# Fitting a nanobody to an EthD domain

A proline sits between two glycines, in a short loop that joins one helix to the next. That is the landmark of our site on an EthD domain-containing protein from Hypocreales, and our binder is a nanobody. Every structure and outcome here is a model's prediction, and experiments might tell a different story.

Here is the target: MSYVVTVLYPHREGATFDHKYYLDKHMPLVDRHWKPAGLQKWEIVDFDFSADGKAPQFSVAAVLTWKDEESSKAALAGPGGAEIVGDIVKFSSEQPIIIAGRLAATG

And here is the starting nanobody: QVQLQESGGGLVQAGGSLRLSCAASGSSGGLAFAGWYRQAPGKQREFVAISGLADIYYAGSVKGRFTISRDNAKNTVYLQMNSLEPEDTAVYYCNVFQGYRFYWGQGTQVTVSA

This is the structural model for those sequences.
């Protein structure tokens, strides 16, 4: 059963996110290590709207779809994990918030 | 909940060595990632080194001079800093990732005099 890991970068006063580095450098690094380990796709959302009329709580999300939960956890603990996590500071002033769960349905 | 305590900072002459320690408490398991970041006055926080379960990764500026290691029985990560340069002067922060959460220490000052 597919497992989805969502990585949310907080929107705060003074926070920065380098979109060019993220797409040109960080995501290829993720592909190199994690696609072979069971990452099936990634989708990047740039948030520009909140229904409450305020700035969105997060600026960017990465939605990572994995073959299964076991693969996602093994990949995080496996080769390349340290490099990927250590790379975050190059594009984000903020540490991400991570939530994850089973893909319960599609339409 | 993980709590972190750094130690080992101080004042040292250029060319000298320091060893930083970061002890983690409040974790029921081992650390997935444990690493070091630093921030000099007026600069952005930068990556120094990180130890994962399967790999270790260093910033280019410290590679060959710094060595990260860990003692899993003590839930402690170390940074051995050799051949220190004035440019290494910064507050050094321990950062660990466990249970999909990041935890930061309060920082320890390292000052390298010319």
């Amino acid at each position: 059963m597919s497992y989805v890991v969502t990585v949310l970068y907080p929107h705060r006063e003074g926070a920065t996110f380098d979109h060019k580095y993220y797409l040109d450098k960080h995501m290829p690094l993720v592909d190199r290590h994690w696609k072979p380990a069971g990452l099936q796709k990634w989708e990047i959302v740039d948030f520009d709207f909140s229904a409450d009329g305020k700035a969105p709580q997060f600026s960017v999300a990465a939605v990572l779809t994995w073959k299964d939960e076991e693969s996602s956890k093994a990949a995080l603990a496996g080769p390349g994990g340290a490099e990927i996590v250590g790379d975050i500071v190059k594009f984000s002033s903020e540490q991400p918030i991570i939530i994850a769960g089973r893909l319960a349905a599609t339409g | 909940q993980v709590q972190l305590q750094e130690s080992g900072g101080g004042l040292v002459q250029a060319g000298g060595s320091l060893r930083l320690s970061c002890a983690a408490s409040g974790s029921s398991g081992g650390l997935a990632f444990a690493g070091w970041y630093r921030q000099a006055p007026g600069k952005q926080r930068e990556f120094v080194a990180i130890s994962g379960l399967a790999d270790i990764y260093y910033a280019g500026s410290v590679k060959g001079r710094f060595t990260i290691s860990r003692d899993n029985a003590k839930n402690t990560v170390y940074l051995q800093m050799n051949s220190l340069e004035p440019e290494d002067t910064a507050v050094y922060y321990c950062n660990v990732f466990q249970g999909y959460r990041f935890y930061w220490g309060q920082g320890t000052q390292v000052t390298v005099s010319a």

We number each chain sequentially, without an antibody numbering scheme. Our proline is the target's Pro79. The helix before its loop presents Leu76 and Ala77, and the one after presents Ala82, Glu83 and Val85. Nearby lie Gln95, Pro96 and, on a strand, Ile98.

A script chooses the substitutions, always in the nanobody. We compare each design with the parent sequence, meaning the best one so far.

## 1. A54N/F97I/F102I

We begin with three substitutions. In CDR2, Ala54 touches the target's Gly78 and Pro79. In CDR3, Phe97 rests on the target's Leu76 and Ile98, and Phe102 on Val85, Gln95 and Pro96.

Predicted affinity falls sharply, and no reliable binding arrangement emerges. Trading two rings for branched side chains may loosen the packing, but we cannot single out any substitution.

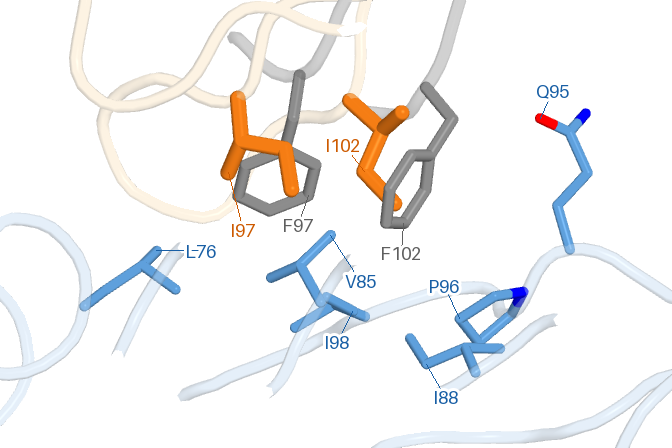
F97I and F102I near the target's Leu76, Val85, Pro96 and Ile98, with old side chains gray, new ones orange and target residues blue. These views use one predicted model apiece and draw its polar contacts as dashes; the discussion ignores those that don't recur across predictions.

## 2. F33M/I50M/F102L

Phe33, in CDR1, lies against the target's Leu76, Gly81, Ala82 and Val85. Ile50, in CDR2, shares Ala82 and Val85, and Phe102 reaches Val85 and Pro96.

This design ranks far lower, and its position on the target is uncertain. All three replacements are hydrophobic, so shape probably matters as well as greasiness.

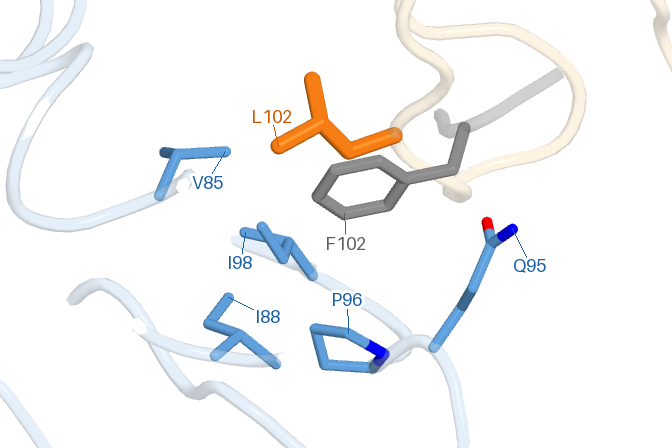
F102L beside the target's Val85, Gln95 and Pro96.

## 3. Y57N

Now take the nanobody's Tyr57, in CDR2, which leans on the target's Ala82 and Glu83.

With asparagine, predicted binding is weaker. The shorter side chain still meets Glu83 but no longer reaches Ala82, though that loss need not be the cause.

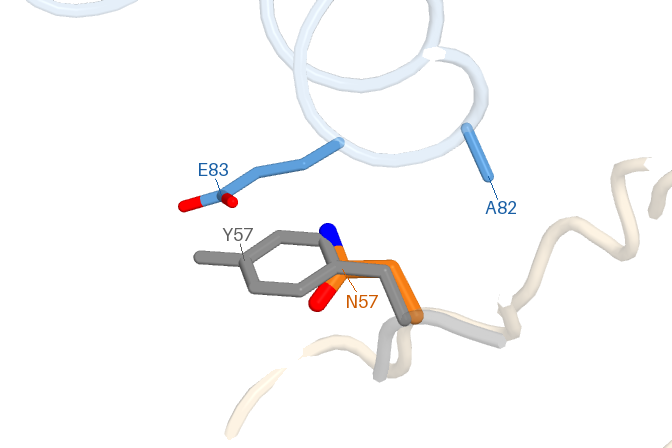
Y57N with the target's Ala82 and Glu83.

## 4. F97M

Here we change only Phe97, the CDR3 ring on the target's Leu76 and Ile98, to flexible methionine.

The substitution is computed to be favorable. Met97 keeps Leu76 and gives up Ile98, while the nanobody's Ile50 gains contact with the target's Gly86. Perhaps a more pliable side chain lets the surrounding surface settle. F97M joins the parent sequence.

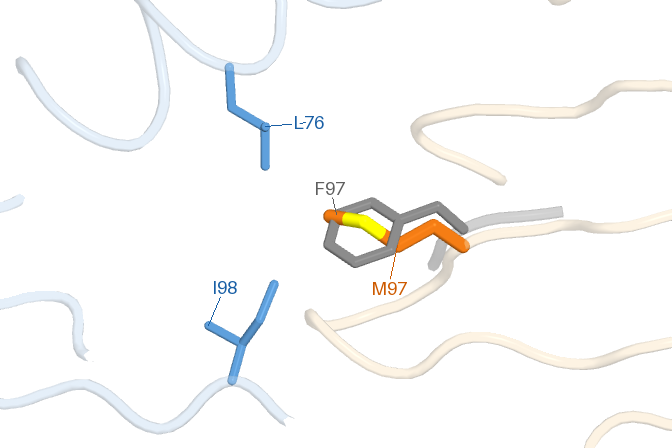
F97M next to the target's Leu76 and Ile98.

## 5. A54L/Y57R/Y100W

Going in, Ala54 touches the target's Gly78, Tyr57 meets Ala82 and Glu83, and Tyr100, in CDR3, covers Leu76 and Ile98.

Predicted affinity drops steeply, and the nanobody shifts. Trp100 reaches the target's Val5, Trp34, Trp66 and Leu76 and hydrogen-bonds to Ser72. Arg57 forms a salt bridge with Asp87 but sits near the positive Lys90, while Leu54 has no lasting contact. The framework's Tyr37 and Phe47 lose the target's Val89 and Gly86. Attractive new contacts may come at the expense of the overall fit.

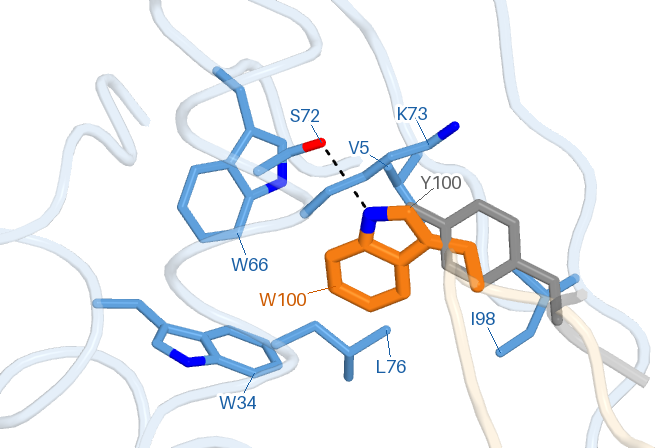
Y100W among the target's Val5, Trp34, Trp66, Ser72 and Leu76.

## 6. Y57D

We return to Tyr57, against the target's Ala82 and Glu83, and this time put in aspartate.

The design ranks higher, so we carry Y57D forward alongside F97M. Asp57 touches just Glu83, exactly as asparagine did, and it brings two negative charges together. The contacts do not explain this gain.

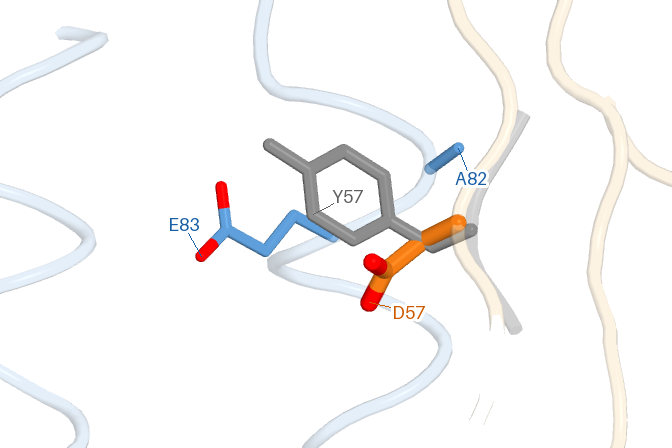
Y57D facing the target's Ala82 and Glu83.

## 7. D55W

Asp55, in CDR2, nestles against the target's Pro79, Gly80 and Ala82, and hydrogen-bonds to the backbone of the latter two.

Tryptophan here is expected to hurt badly, and the complex cannot be placed with confidence. The start of a helix exposes backbone NH groups, which a carboxylate caps well. A bulky indole presumably cannot do that job.

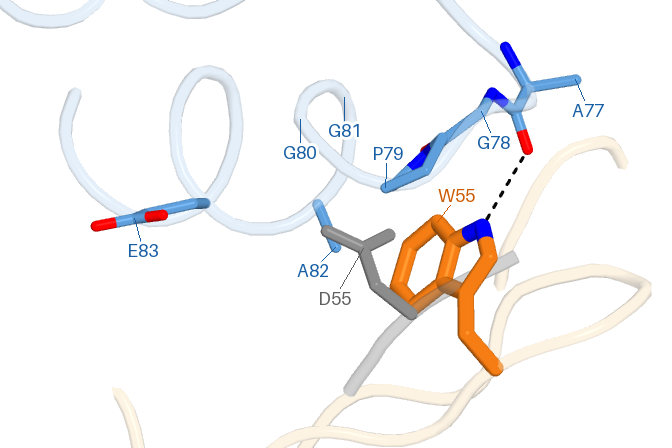
D55W at the target's Pro79, Gly80, Ala82 and Glu83.

## 8. F33L

Next, leucine takes the place of Phe33, whose ring spans the target's Leu76, Gly81, Ala82 and Val85.

Predicted binding is much weaker. Leu33 loses Gly81, and the nanobody's Ile50 loses Gly86. New contacts, including a backbone hydrogen bond from its Leu53 to the target's Ala77, do not compensate. Glycine leaves the backbone exposed, and a flat ring probably covers it better.

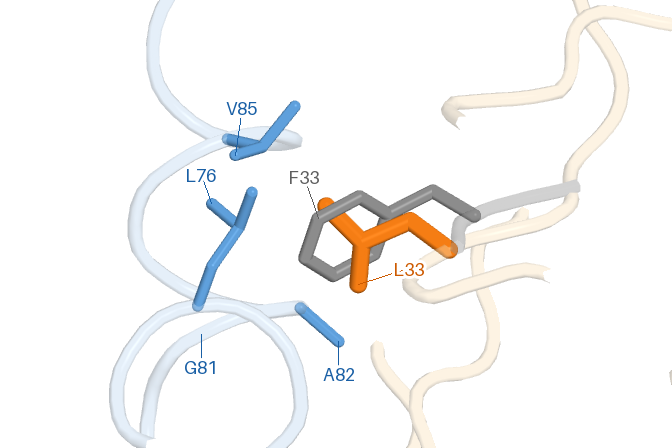
F33L against the target's Leu76, Gly81, Ala82 and Val85.

## 9. A54Y

Ala54 offers just a methyl group to the target's Gly78 and Pro79. What happens with tyrosine?

The design ranks far lower. Yet Tyr54 keeps both contacts and adds Ala77, and the nanobody's Tyr100 picks up the target's Lys73. The contacts give no clear reason, though a large side chain may strain the meeting of these two loops.

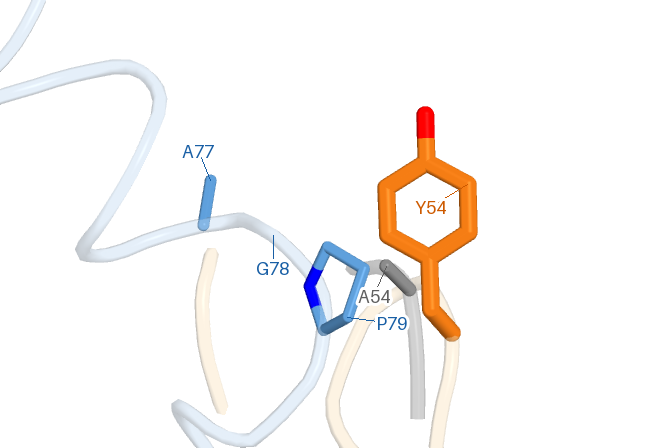
Y54, from the substitution A54Y, beside the target's Ala77, Gly78 and Pro79.

## 10. D55K

This substitution reverses the charge of Asp55, the residue bonded to the target's backbone at Gly80 and Ala82.

It is computed to be strongly unfavorable, with no dependable placement of the nanobody. Although the target's acidic Glu83 is close by, lysine's amine cannot accept backbone hydrogen bonds, which likely matters more.

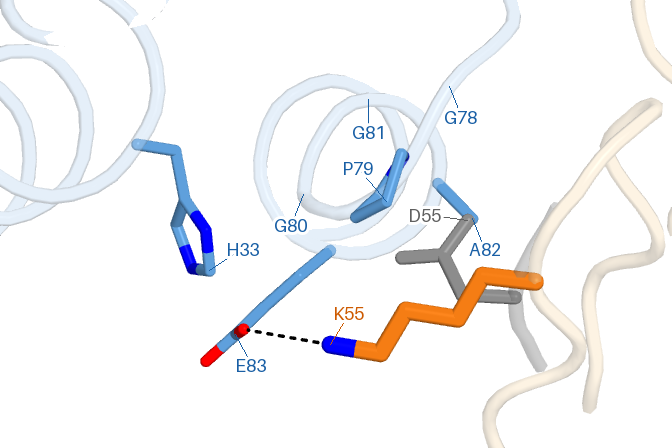
D55K near the target's Pro79, Gly80, Ala82 and Glu83.

## 11. Y100R

Over in CDR3, Tyr100 lies on the target's Leu76 and Ile98. We make it arginine.

Predicted affinity plunges, and the binding arrangement becomes unclear. A charged group is probably a poor partner for these hydrocarbon side chains, especially with the target's Lys73 nearby.

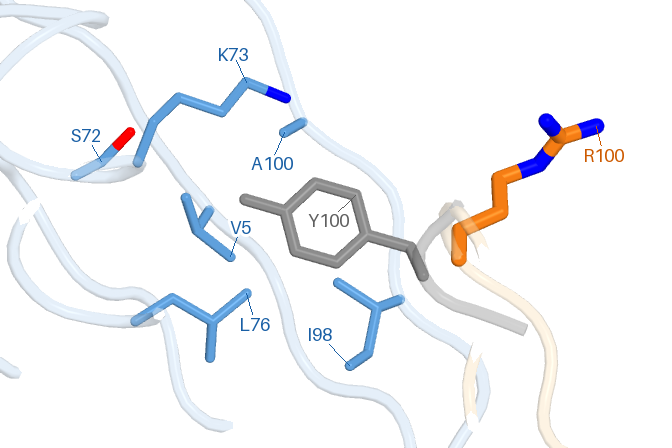
Y100R, laid onto the parent's pose, with the target's Lys73, Leu76 and Ile98.

## 12. F33Y

This time we add only a hydroxyl to Phe33, the ring that meets the target's Leu76, Gly81, Ala82 and Val85.

The result is much weaker predicted binding. Tyr33 retains all those neighbors and even hydrogen-bonds to the backbone of Leu76 and Gly81, so the contacts alone do not account for it. Burying the hydroxyl may cost more than those bonds repay.

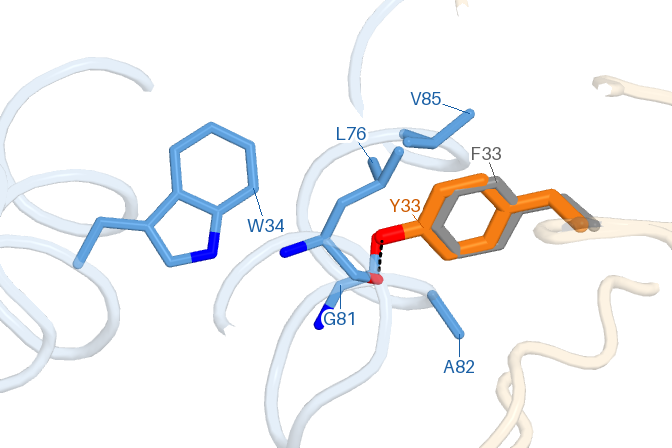
F33Y among the target's Leu76, Gly81, Ala82 and Val85.

## 13. G52V

The nanobody's Gly52, in CDR2, only grazes the target's Ala82. Valine gives it a branched side chain.

This ranks far below the parent sequence, and no convincing complex appears. There may be no room here, or the loop may need a backbone shape that glycine adopts most easily.

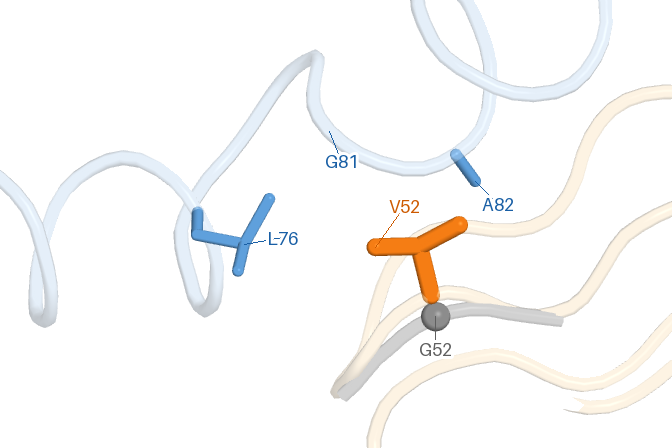
G52V, laid onto the parent's pose, near the target's Leu76, Gly81 and Ala82.

## 14. G52S

At that same glycine, on the fringe of the target's Ala82, we try the smaller, polar serine.

It too is expected to hurt severely, and the nanobody's placement is again in doubt. Since both replacements fare so poorly, the position seems to need glycine itself, however little it touches.

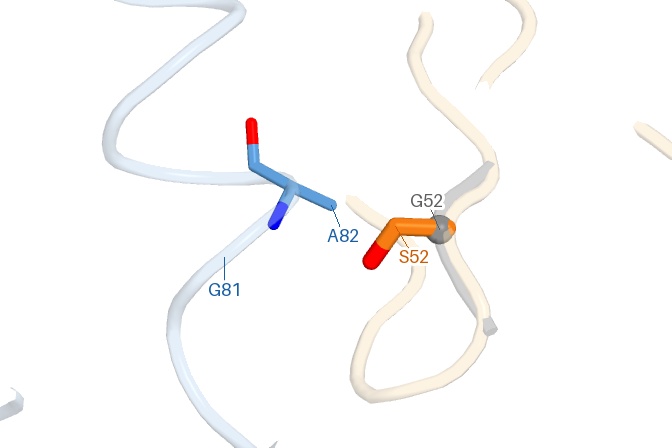
G52S, laid onto the parent's pose, beside the target's Gly81 and Ala82.

## 15. Y100F

Now we remove the hydroxyl from Tyr100, which sits on the target's Leu76 and Ile98.

Predicted affinity falls, though less than with arginine. Phe100 touches the same residues, so the ring seems to supply the packing. What the hydroxyl adds is not apparent from the contacts.

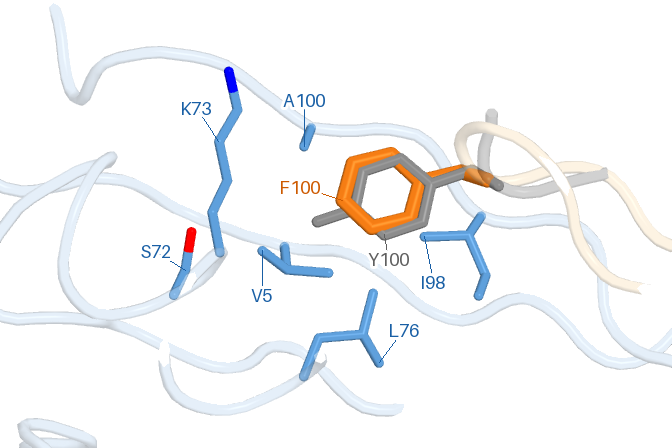
Y100F with the target's Lys73, Leu76 and Ile98.

## 16. S51N/D55G/Y100L

Ser51, in CDR2, brushes the target's Ala82. Asp55 holds the backbone at Gly80 and Ala82, and Tyr100 covers Leu76 and Ile98.

Together these substitutions are computed to be highly unfavorable, and they leave the complex ill defined. Losing both the carboxylate and the ring is a plausible cause, but we cannot apportion the effect.

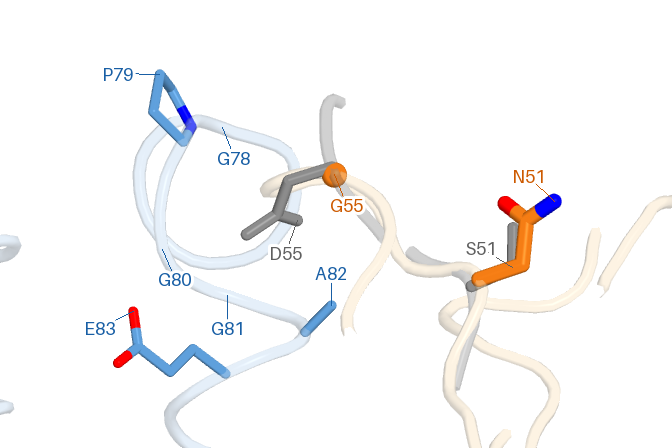
S51N and D55G, laid onto the parent's pose, along the target's Gly78 to Glu83.

## 17. D55L

Leucine is roughly the size of Asp55 and branches at the same atom. We put it where the aspartate meets the target's Pro79, Gly80 and Ala82.

Predicted binding is far weaker, with no trustworthy arrangement. Tryptophan, lysine and leucine differ widely, but none of their side chains accepts hydrogen bonds. That points to the carboxylate's chemistry as the requirement.

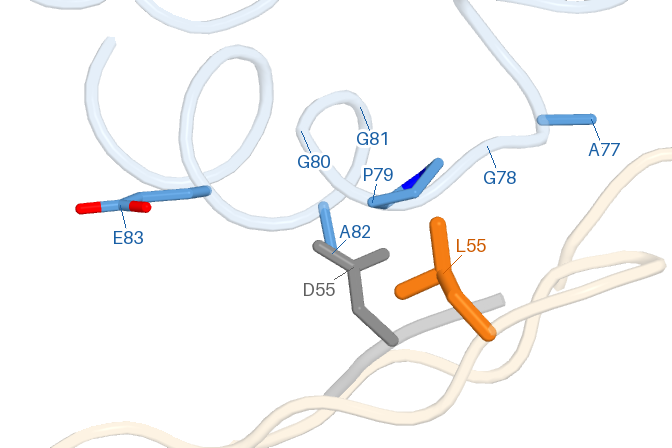
D55L by the target's Pro79, Gly80 and Ala82.

## 18. A54E

Here glutamate replaces Ala54, which touches the target's Gly78 and Pro79.

The design ranks much lower. Glu54 keeps Pro79 but loses Gly78. Because uncharged tyrosine also fared poorly, size is a likelier common explanation than charge.

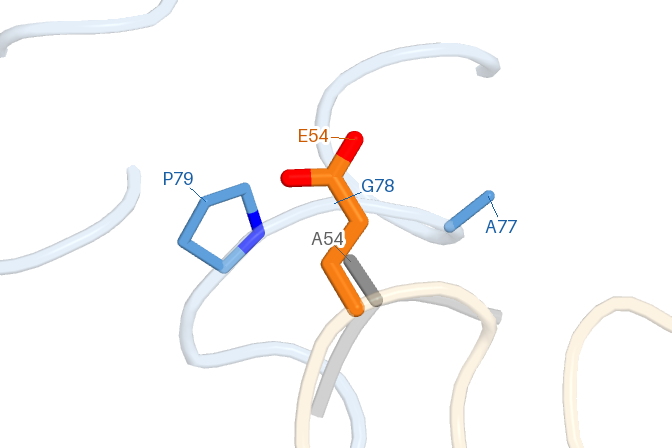
A54E next to the target's Ala77, Gly78 and Pro79.

## 19. A32M/A54G/R101Q

Neither Ala32, in CDR1, nor Arg101, in CDR3, is in regular contact with the target. Ala54 rests against its Gly78 and Pro79.

Predicted affinity rises, and we keep all three substitutions. Met32 now lies on the target's Leu76 and Ala77, Gly54 makes a backbone-to-backbone hydrogen bond with Ala77, and Gln101 stays clear. The nanobody's Asp55 gains a hydrogen bond to the backbone of Glu83, despite approaching its negative charge. Added packing and a closer loop may both contribute, but no design separates them.

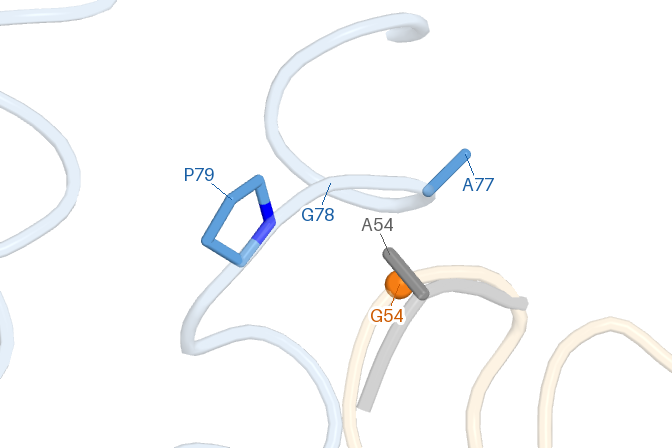
A54G alongside the target's Ala77, Gly78 and Pro79.

## What this target wants

Design 19 is the best overall. It carries A32M/A54G/Y57D/F97M/R101Q, ranks far higher than the starting nanobody, and has a confidently predicted interface.

Its sequence is: QVQLQESGGGLVQAGGSLRLSCAASGSSGGLMFAGWYRQAPGKQREFVAISGLGDIDYAGSVKGRFTISRDNAKNTVYLQMNSLEPEDTAVYYCNVMQGYQFYWGQGTQVTVSA

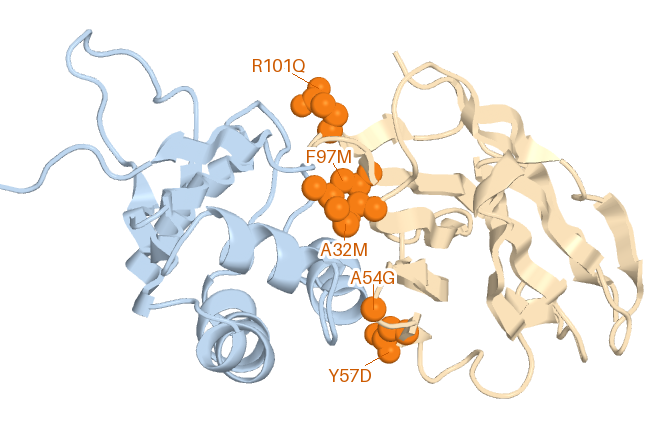
The whole final complex, with the target pale blue, the nanobody pale orange and side chains that differ from the start as orange spheres.

So what do the predictions favor? First, an aspartate at nanobody position 55, whose hydrogen bonds reach the target's backbone from Gly80 to Glu83. Around it they favor a compact CDR2, with glycine at 52 and alanine or glycine at 54.

Second, they favor well-fitted hydrophobic cover for the target's Leu76 and its neighbors: phenylalanine at 33, tyrosine at 100 and, as part of a combined change, methionine at 32. The nanobody's Ile50, Phe102 and framework residues Tyr37, Phe47 and Trp104 extend that cover toward the target's Val85, Val89 and Gln95, although none is tested alone.

Methionine at 97 and aspartate at 57 are also preferred, for less obvious reasons. Met97 has no steady target contact in the final complex, and Asp57 sits beside a like charge.

The predictions argue against a side chain at 52, bulk at 54, losing the carboxylate at 55, leucine or tyrosine at 33, and arginine at 100. On this surface, an extra contact or hydrogen bond seems to help only when the surrounding fit can accommodate it.